Side-chain swaps in an antibody against a Streptomyces PASTA domain-containing protein

How can an antibody cover exposed aromatic and aliphatic side chains while satisfying the charges and backbone groups among them? Burying a greasy surface is favorable, but a polar group stripped of water needs a new partner. This is the problem posed by a site, made largely of loops, on a PASTA domain-containing protein from Streptomyces.

Target sequence: MMKRILTTSFLVLSCLVPAAPAQADGPERMPQVAGQGLVAAYRALNFDTSVQLRDGRGAGRHVLWPASWKVCSQSPEAAAPLQGRHATLTVVKTHEACPA

Starting antibody Fv: VH: EVQLVESGGGLVKPGGSLRLSCAASGFTFSNYVMHWVRQTPEKRLEWVATIGTGGSDKYFPDSVKGRFTISRDNAKNSLYLQMNSLRAEDTAVYYCAREASPSWWKLPVGMDVWGQGTTVTVSS VL: DIVMTQTPLSLSVTPGQPASISCKSSQRLTSSKDIAFLNWYLQKPGQSPQLLIYYLSKRASGVPDRFSGSGSGTDFTLKISRVEAEDVGVYYCMQELQEPTTFGGGTKVEIK

The two are predicted to dock like this:
């Protein structure tokens, strides 16, 4: 006795929609922020809360007071389209050397 | 239900020691930066300590540095404040508080969950 | 340390009327158009503080839209467009741009 309709999930993946329109909080293109203090970098990113931070010392440290941190490197590179992807900043404290 | 419950407050003489505990429930405690904040009898709020998710990065204002120690036991969902060399000025209600965003490498937002507080009175 | 100075120390408000609370920092928290690392907390009578506003102007979850934060540089304002009885309590500003984290002295809001 067939009680269940088999719903074969079909995925219509023939054409991926481009990135979301420019209604996102952040800029359309990645700014140049490597080499800047973290507050200035975040300002250039319109304080987009999706920005991800990595401890450039690899110690898992949390950024607590952003005035004490600087940006060593960024992903994606300056001028690259952000297109709904998240910026990632590698950061250290202002008195620390950036990793090679 | 997200909840923080402090304990260990009491009356202590100047120069004494006291250990406060904070029991966390309803969330993944090990993912959150945790704070201690105290409220003086004059109702002023003062930041007292912060500890990172792994427990090794610890921060204190100059007023308590060297006298207070913060720690956490992520397996027990517990946060601790060890207070030594207590002074009358340390009399306050002590709150534990959770940083609002899980610390998956984002900027702090603020303290979104606070316990009910535990009272520490330092008096002769 | 960044000193946060609130005014007034207290205010009494007729229900349904607006209220405005000032917070001034001893150092700039942001340039004129940027979001500041400036928060507002409310402590209702007999309760723990609760987060109202973060990043200068963003409302925390569940906070009614009658609360709004604004400001720039060293001067910040919390506005309550129409005060209700449940808004009674002590309001605190807080900065977390620079260690140590510091709070304003508080502003008590009462109903007339």
């Amino acid at each position: 006795m067939m009680k269940r309709i088999l719903t074969t999930s079909f995925l219509v993946l023939s054409c991926l929609v481009p990135a979301a329109p420019a209604q996102a909080d952040g800029p359309e293109r990645m700014p140049q922020v490597a080499g800047q203090g973290l507050v200035a970098a975040y300002r250039a990113l319109n304080f987009d809360t999706s920005v991800q931070l990595r401890d450039g010392r690899g110690a898992g440290r949390h950024v607590l007071w952003p005035a004490s941190w600087k940006v060593c490197s960024q992903s994606p590179e300056a001028a690259a389209p952000l297109q709904g992807r998240h910026a990632t900043l590698t950061v250290v404290k202002t008195h620390e050397a950036c990793p090679a | 239900e997200v909840q923080l419950v402090e304990s260990g407050g009491g009356l202590v003489k100047p120069g004494g020691s006291l250990r406060l505990s904070c029991a966390a429930s309803g969330f993944t405690f090990s993912n959150y930066v945790m704070h201690w904040v105290r409220q003086t009898p004059e109702k002023r709020l003062e930041w007292v300590a912060t500890i990172g998710t792994g427990g090794s990065d610890k921060y204190f204002p100059d007023s308590v540095k060297g006298r207070f120690t913060i720690s956490r036991d992520n397996a027990k969902n517990s946060l601790y404040l060890q207070m030594n060399s207590l002074r009358a000025e340390d009399t306050a209600v002590y709150y534990c508080a959770r940083e609002a965003s899980p610390s998956w490498w984002k900027l702090p937002v603020g303290m979104d969950v606070w316990g009910q507080g535990t009272t520490v009175t330092v008096s002769s | 340390d960044i000193v946060m100075t609130q005014t007034p120390l207290s205010l009494s408000v007729t229900p349904g009327q607006p209220a405005s609370i000032s917070c001034k920092s001893s150092q700039r928290l942001t340039s004129s158009k940027d979001i500041a690392f400036l928060n507002w907390y409310l402590q209702k009578p007999g309760q723990s503080p609760q987060l109202l506003i973060y990043y200068l102007s963003k409302r925390a979850s569940g906070v009614p839209d009658r609360f709004s934060g604004s400001g720039s540089g060293t001067d910040f304002t919390l506005k309550i467009s129409r005060v209700e009885a449940e808004d009674v309590g002590v309001y605190y500003c807080m900065q977390e741009l620079q260690e140590p984290t510091t709070f304003g002295g508080g502003t008590k809001v009462e109903i007339k």

All structures and binding effects here are computed rather than measured, and they may be mistaken. Binder residues carry the label VH or VL, unlabelled residues belong to the target, and numbering is sequential along each chain. Each round alters the parent sequence, meaning the best design so far.

Round 1. Problem: VH Trp104, in CDR-H3, has no lasting contact with the target. How would binding shift if the binder took on VH Trp104 to Pro? Solution: It would probably strengthen, and the swap enters the parent sequence. Proline only grazes His62, so the benefit may come from removing a bulky ring that has no partner.

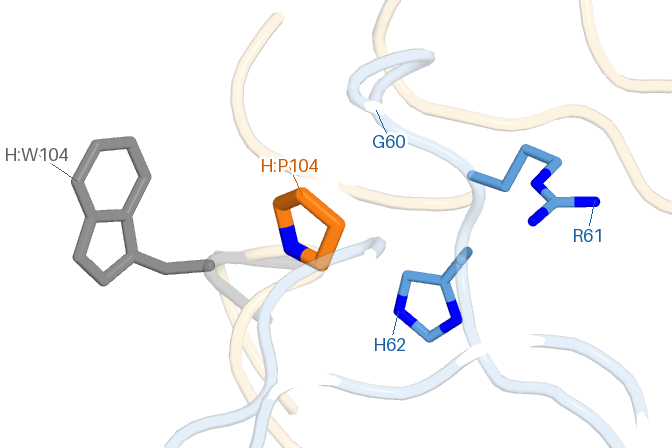
VH Trp104 to Pro near Gly60, Arg61 and His62, with the old side chain gray, the new one orange and target residues blue. Here and below, any dashes link polar atoms that lie close in one sampled model; the text follows the consensus of the predictions, so the two can differ.

Round 2. Problem: VH Pro104 lies at the edge of His62. Does swapping VH Pro104 to Ile affect binding? Solution: It doesn't appear to in the prediction, so proline stays. Isoleucine rests against Gly60 and His62, and the binder shifts its position. Extra contact here seems to be worth little.

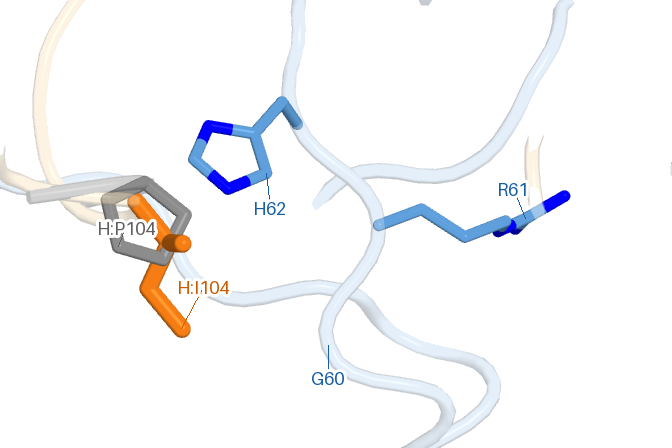
VH Pro104 to Ile beside Gly60, Arg61 and His62.

Round 3. Problem: In CDR-H3, VH Leu107 nestles among Tyr42, Leu53, Val63 and Pro66, while VH Pro108 meets Leu64. Does a variant with VH Leu107 to Asp and VH Pro108 to Ala lose or gain affinity? Solution: It is predicted to lose a great deal and is set aside. The binder repositions, with aspartate hydrogen bonding to Tyr42 and the alanine backbone to that of Val63. These bonds probably cannot repay placing a charge in a hydrophobic patch, though this round does not separate the swaps.

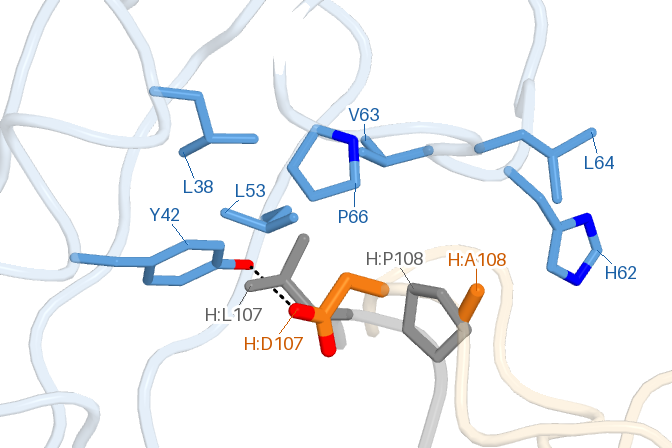
VH Leu107 to Asp and VH Pro108 to Ala, with Tyr42, Leu53, Val63, Leu64 and Pro66.

Round 4. Problem: VL Leu97, in CDR-L3, touches Ala67 and shares a backbone hydrogen bond with it. How would binding shift with VL Leu97 to Phe? Solution: It would probably not shift, and leucine is kept. Phenylalanine retains both interactions and also reaches Val39. The position may be tolerant because its hydrogen bond needs no particular side chain.

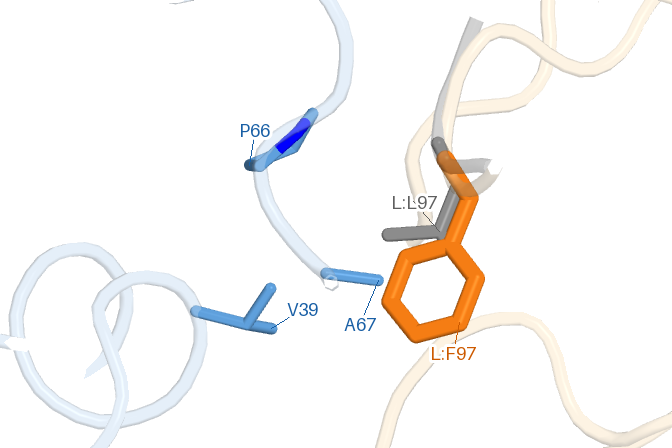
VL Leu97 to Phe near Val39, Pro66 and Ala67.

Round 5. Problem: VL Thr101, in CDR-L3, hydrogen bonds to Trp65. Say whether VL Thr101 to Leu affects binding. Solution: It seems to: predicted binding weakens, so threonine stays. Leucine lies against Trp65 without the bond, and the binder moves, rearranging its contacts around Leu64. The missing hydroxyl is a likely cause.

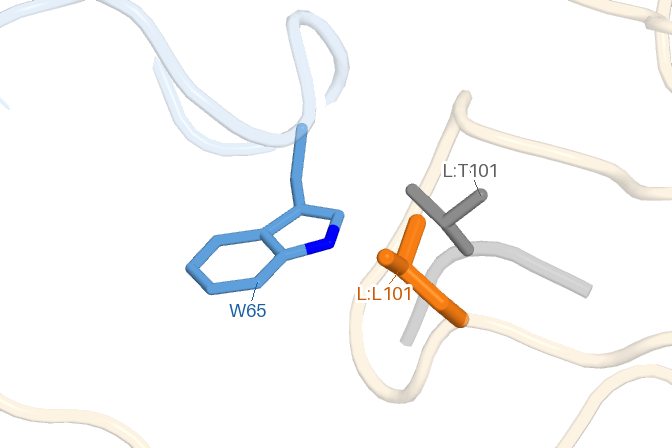
VL Thr101 to Leu beside Trp65.

Round 6. Problem: VH Asp57, in CDR-H2, hydrogen bonds to the His62 backbone, VH Lys106 skims Thr49, Val51 and Leu53, and VH Leu107 occupies its hydrophobic patch. Is affinity lost or gained with VH Asp57 to Arg, VH Lys106 to Phe and VH Leu107 to Ile? Solution: A loss is predicted, and the parent sequence stands. Arginine bonds to the Ala59 backbone and leans on Arg61, while phenylalanine meets Ser50 and Gln52. Isoleucine trades Val63 and Pro66 for Thr49. Either the neighboring positive charges or isoleucine's different branching could be responsible.

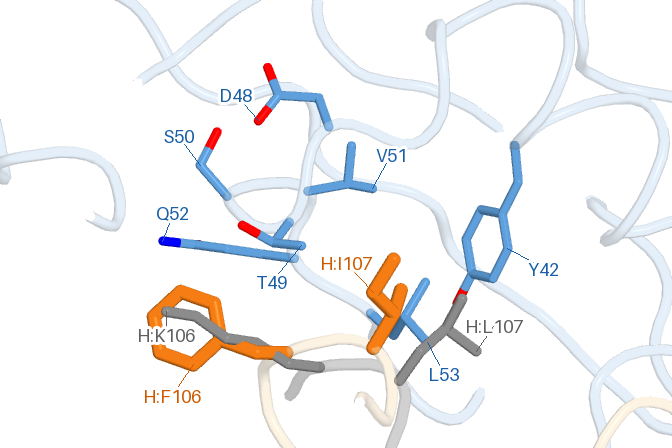
VH Leu107 to Ile and VH Lys106 to Phe, with Tyr42, Thr49, Ser50, Gln52 and Leu53.

Round 7. Problem: VH Leu107 contacts Tyr42, Leu53, Val63 and Pro66. How would binding shift with VH Leu107 to Asp alone? Solution: It would likely weaken sharply, so leucine remains. Aspartate keeps only Tyr42, and VL Phe37 loses Val39. A short, charged side chain presumably covers this patch poorly and is costly to dehydrate. This swap could by itself account for round 3.

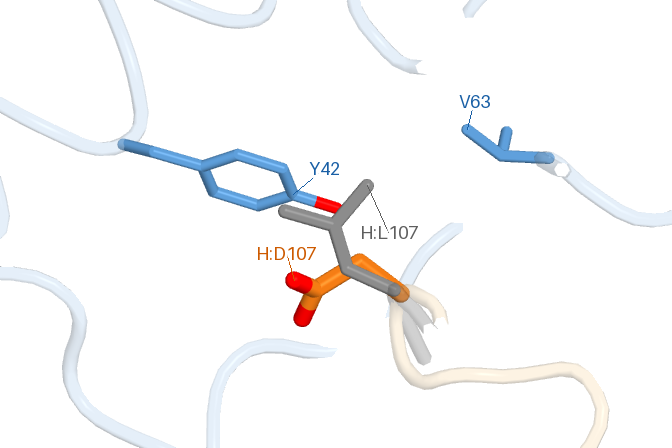
VH Leu107 to Asp near Tyr42 and Val63, with the old binder overlaid on the new pose.

Round 8. Problem: VL Asp34, in CDR-L1, forms a salt bridge with Arg43, and VL Leu97 sits against Ala67. Do VL Asp34 to Gly and VL Leu97 to Phe together affect binding? Solution: They are not predicted to, and neither is kept. Glycine makes no stable contact, while phenylalanine again adds Val39. Since the phenylalanine is neutral alone, the salt bridge appears dispensable, perhaps because water serves both charges about as well.

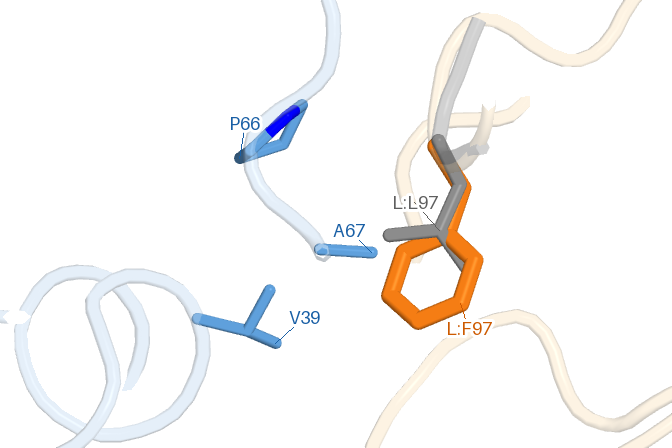
VL Leu97 to Phe with Val39, Pro66 and Ala67.

Round 9. Problem: VH Pro104 grazes His62, VL Ile35 touches Phe47, and VL Glu99 lies against Trp65. Do VH Pro104 to Leu, VL Ile35 to Leu and VL Glu99 to Met lower or raise affinity? Solution: Neither, by prediction, so the parent sequence is unchanged. VH Leu104 reaches Gly60 and His62, and both VL positions keep their aromatic partners. The replacements plausibly offer comparable nonpolar surface.

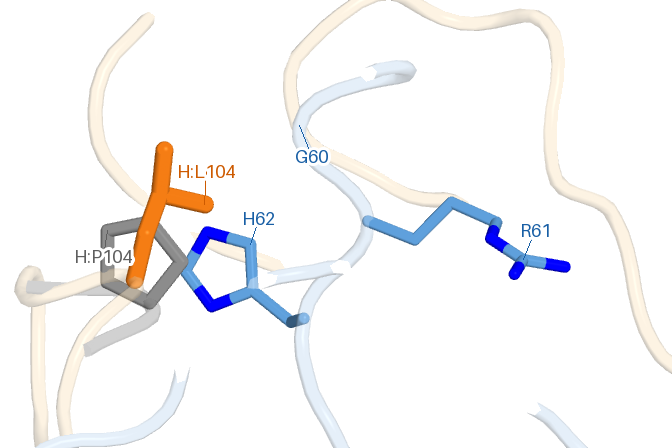
VH Pro104 to Leu beside Gly60, Arg61 and His62.

Round 10. Problem: VH Pro108 meets Leu64, and VL Phe37, in CDR-L1, spans Val39, Phe47 and Pro66. How would binding shift with VH Pro108 to Leu and VL Phe37 to Pro? Solution: It would likely weaken greatly, and both are dropped. Leucine still meets Leu64, but VL Pro37 holds none of the ring's partners. Lost aromatic packing, perhaps with backbone strain from proline, is the likelier cause, although neither swap is tested alone.

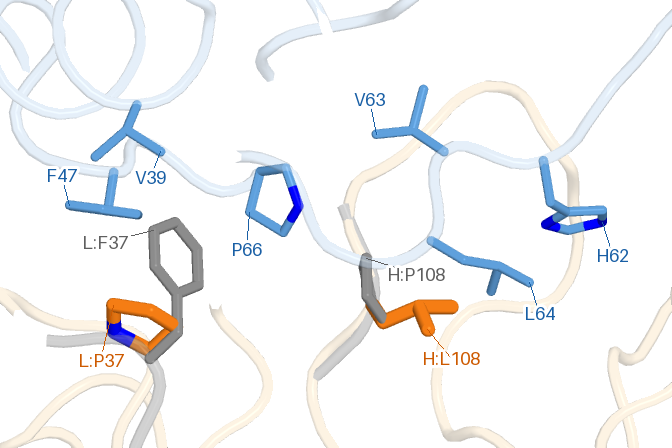
VH Pro108 to Leu and VL Phe37 to Pro, with Val39, Phe47, Leu64 and Pro66.

Round 11. Problem: VH Lys106 skims Thr49, Val51 and Leu53, VH Pro108 touches Leu64, and VL Asp34 pairs with Arg43. Say whether VH Lys106 to Ser, VH Pro108 to Ile and VL Asp34 to Glu affect binding. Solution: Modelled binding stays about the same, and none is adopted. Serine makes only glancing contacts, isoleucine keeps Leu64, and glutamate lets go of Arg43. The salt bridge again looks optional, and VH position 108 seems able to accept another hydrophobic residue.

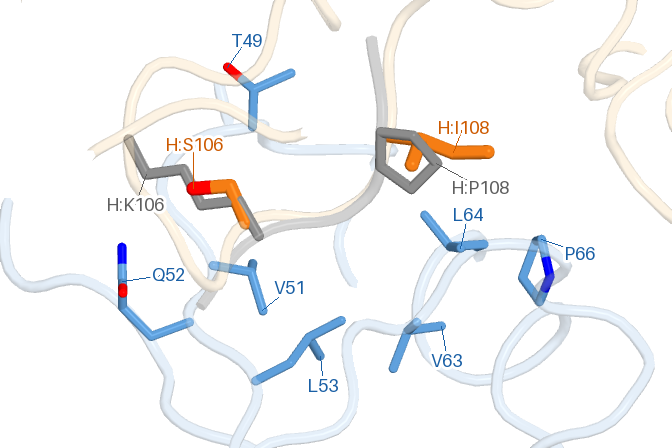
VH Lys106 to Ser and VH Pro108 to Ile, with Thr49, Val51, Leu53 and Leu64.

Round 12. Problem: VH Pro104 brushes His62, VH Leu107 covers the patch around Tyr42, and VL Tyr55, in CDR-L2, touches Thr49. Is affinity lost or gained with VH Pro104 to Gln, VH Leu107 to Pro and VL Tyr55 to Phe? Solution: Computed affinity falls, so the parent sequence holds. Glutamine meets Gly60 and His62, phenylalanine moves to Phe47, and the Arg43 salt bridge opens. Proline retains only Tyr42, making the uncovered patch the leading suspect among these changes.

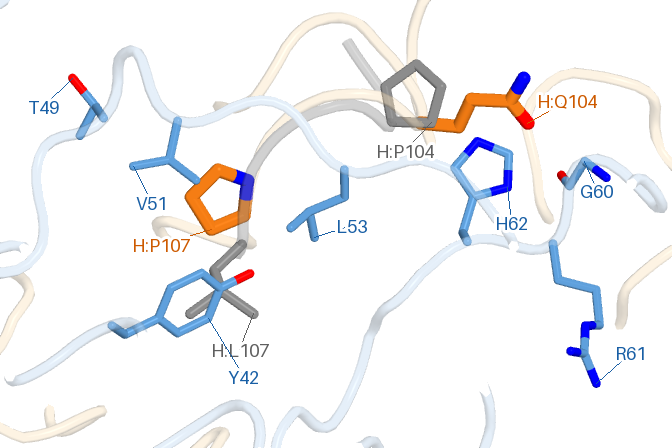
VH Leu107 to Pro and VH Pro104 to Gln, with Tyr42, Leu53, Gly60 and His62.

Round 13. Problem: VL Thr101 forms its hydrogen bond with Trp65. How would binding shift with VL Thr101 to Val? Solution: It would likely weaken, and threonine is retained. Valine touches Trp65 but cannot make the bond. It has nearly threonine's shape, with a methyl in place of the hydroxyl, so this result and round 5 both point to the hydrogen bond.

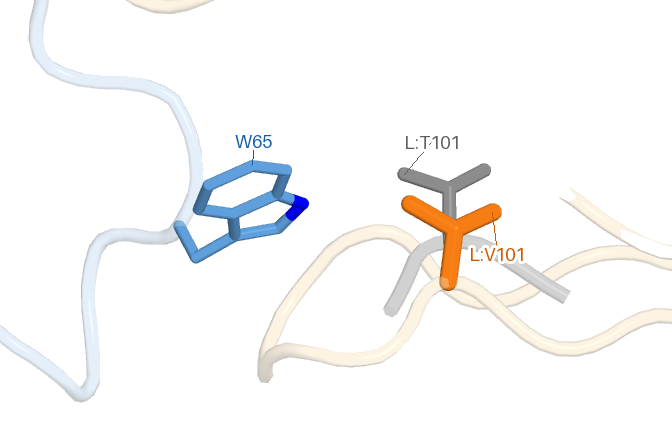
VL Thr101 to Val beside Trp65.

Round 14. Problem: VH Asp57 bonds to the His62 backbone, VH Leu107 sits in its hydrophobic patch, and VL Leu97 meets Ala67. Do VH Asp57 to Arg, VH Leu107 to Ile and VL Leu97 to Phe affect binding? Solution: They seem to: predicted binding is far weaker, and all are discarded. Arginine again meets Ala59 and Arg61, isoleucine touches only Leu38 and Tyr42, and phenylalanine adds Val39. Suspicion falls on the VH pair shared with round 6, though the contacts do not clearly explain the larger loss here.

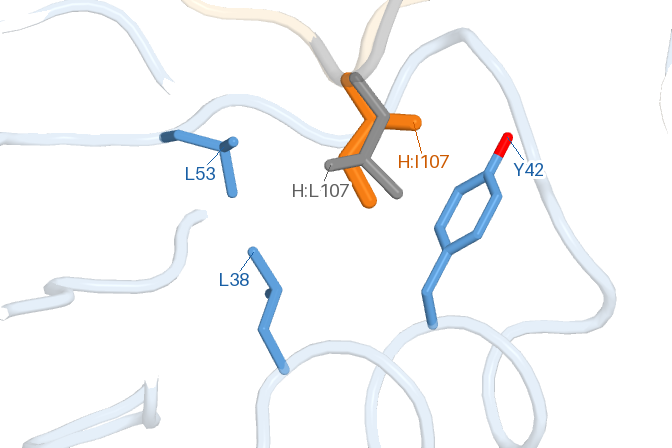
VH Leu107 to Ile near Leu38, Tyr42 and Leu53, with the old binder overlaid on the new pose.

Round 15. Problem: In CDR-H2, VH Asp57 bonds to the His62 backbone and VH Tyr59 lies across Leu64 and Trp65. Does a variant with VH Asp57 to Glu and VH Tyr59 to Trp lose or gain affinity? Solution: It is predicted to gain, and both swaps join the parent sequence. Glutamate keeps the backbone bond, adds another to His62 itself and touches Arg61, while tryptophan keeps tyrosine's partners. Longer reach, a broader ring or both may help. The gain comes even though the Arg43 salt bridge is lost.

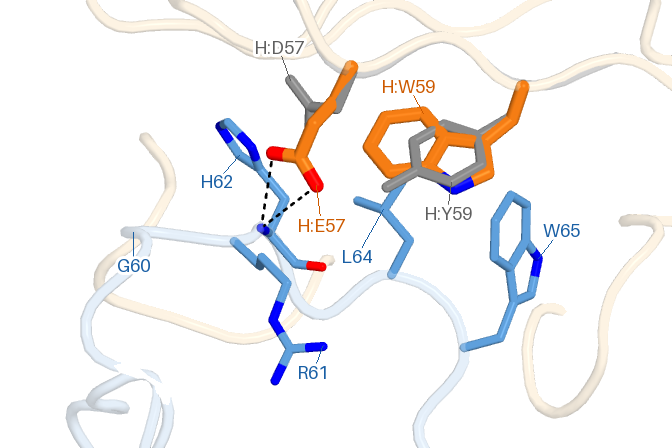
VH Asp57 to Glu and VH Tyr59 to Trp near Arg61, His62, Leu64 and Trp65, with the old binder overlaid on the new pose.

Round 16. Problem: VH Val33, in CDR-H1, contacts His62 and Leu64, VH Gly52 just reaches His62, and VL Glu99 rests on Trp65. How would binding shift with VH Val33 to Glu, VH Gly52 to Leu and VL Glu99 to Tyr? Solution: It would likely weaken severely, so none is carried forward. VH Glu33 hydrogen bonds to His62 but leaves Leu64, leucine presses on both, and tyrosine keeps Trp65. VH Thr53 loses its hydrogen bonds to His62, and VH Glu57 leaves Arg61. Crowding or a partly buried charge near His62 may be to blame.

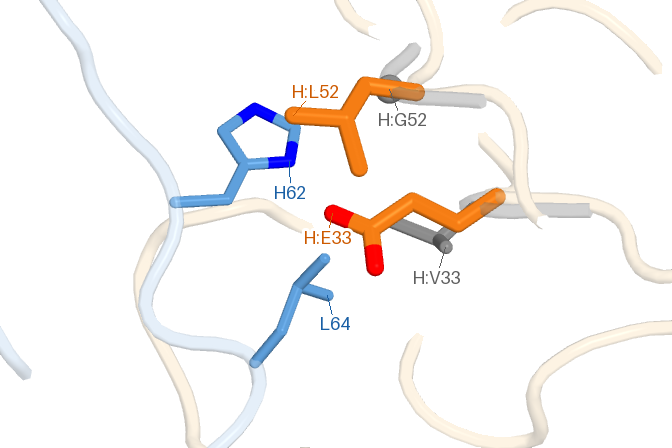
VH Val33 to Glu and VH Gly52 to Leu, with His62 and Leu64.

Round 17. Problem: VH Trp105 pairs its backbone with that of Leu53 and leans on Arg54. In CDR-L1, VL Thr30 hydrogen bonds to Arg43 and VL Ile35 touches Phe47. Say whether VH Trp105 to Tyr, VL Thr30 to Pro and VL Ile35 to Phe affect binding. Solution: They seem to: predicted binding improves, and all are kept. Tyrosine preserves tryptophan's contacts, proline exchanges Arg43 for Val39, and phenylalanine covers Phe47 and Thr49. VH Glu57 gains a salt bridge with Lys93, while it and VH Thr53 give up hydrogen bonds to His62. Broader nonpolar contact from CDR-L1 may explain the gain, but no single swap can be credited.

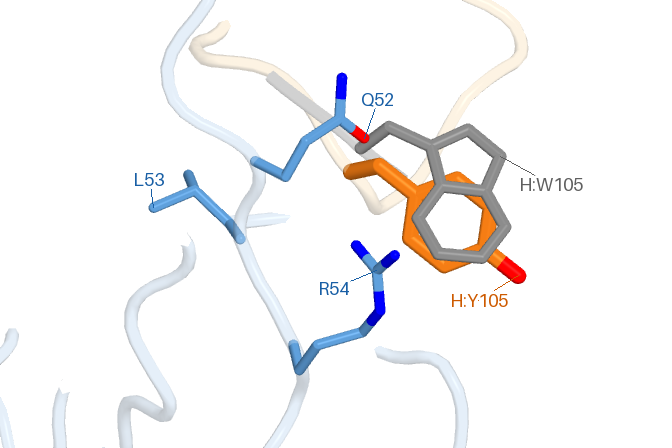
VH Trp105 to Tyr beside Gln52, Leu53 and Arg54.

The round 17 design is the best overall and is predicted to bind far better than the start. It carries VH Glu57, VH Trp59, VH Pro104, VH Tyr105, VL Pro30 and VL Phe35.

Final sequence: VH: EVQLVESGGGLVKPGGSLRLSCAASGFTFSNYVMHWVRQTPEKRLEWVATIGTGGSEKWFPDSVKGRFTISRDNAKNSLYLQMNSLRAEDTAVYYCAREASPSPYKLPVGMDVWGQGTTVTVSS VL: DIVMTQTPLSLSVTPGQPASISCKSSQRLPSSKDFAFLNWYLQKPGQSPQLLIYYLSKRASGVPDRFSGSGSGTDFTLKISRVEAEDVGVYYCMQELQEPTTFGGGTKVEIK

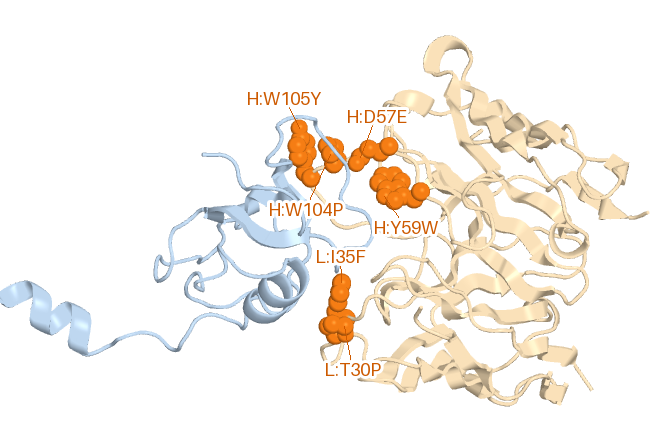
The whole final complex, with the target pale blue, the binder pale orange and side chains that differ from the start as orange spheres.

For this target, the predictions favor a hydrophobic center: leucine at VH 107 against Tyr42 and Pro66 and, on less direct evidence, an aromatic ring at VL 37 against Val39 and Pro66. They also favor a small hydroxyl side chain at VL 101 to bond with Trp65. Backbone hydrogen bonds from VH 105 to Leu53 and from VL 97 to Ala67 survive the swaps tried there. VH Glu57 with VH Trp59, along the Arg61 to Trp65 loop, is favored as a set, as is VH Tyr105 with VL Pro30 and VL Phe35.

There appears to be freedom at VL 34 and VL 97, and VH 104 accepts proline or an aliphatic residue, with tryptophan less favored. The predictions argue against aspartate at VH 107 and purely nonpolar replacements at VL 101. From combined swaps only, they also disfavor isoleucine or proline at VH 107, arginine at VH 57, proline at VL 37, and charge at VH 33 together with bulk at VH 52.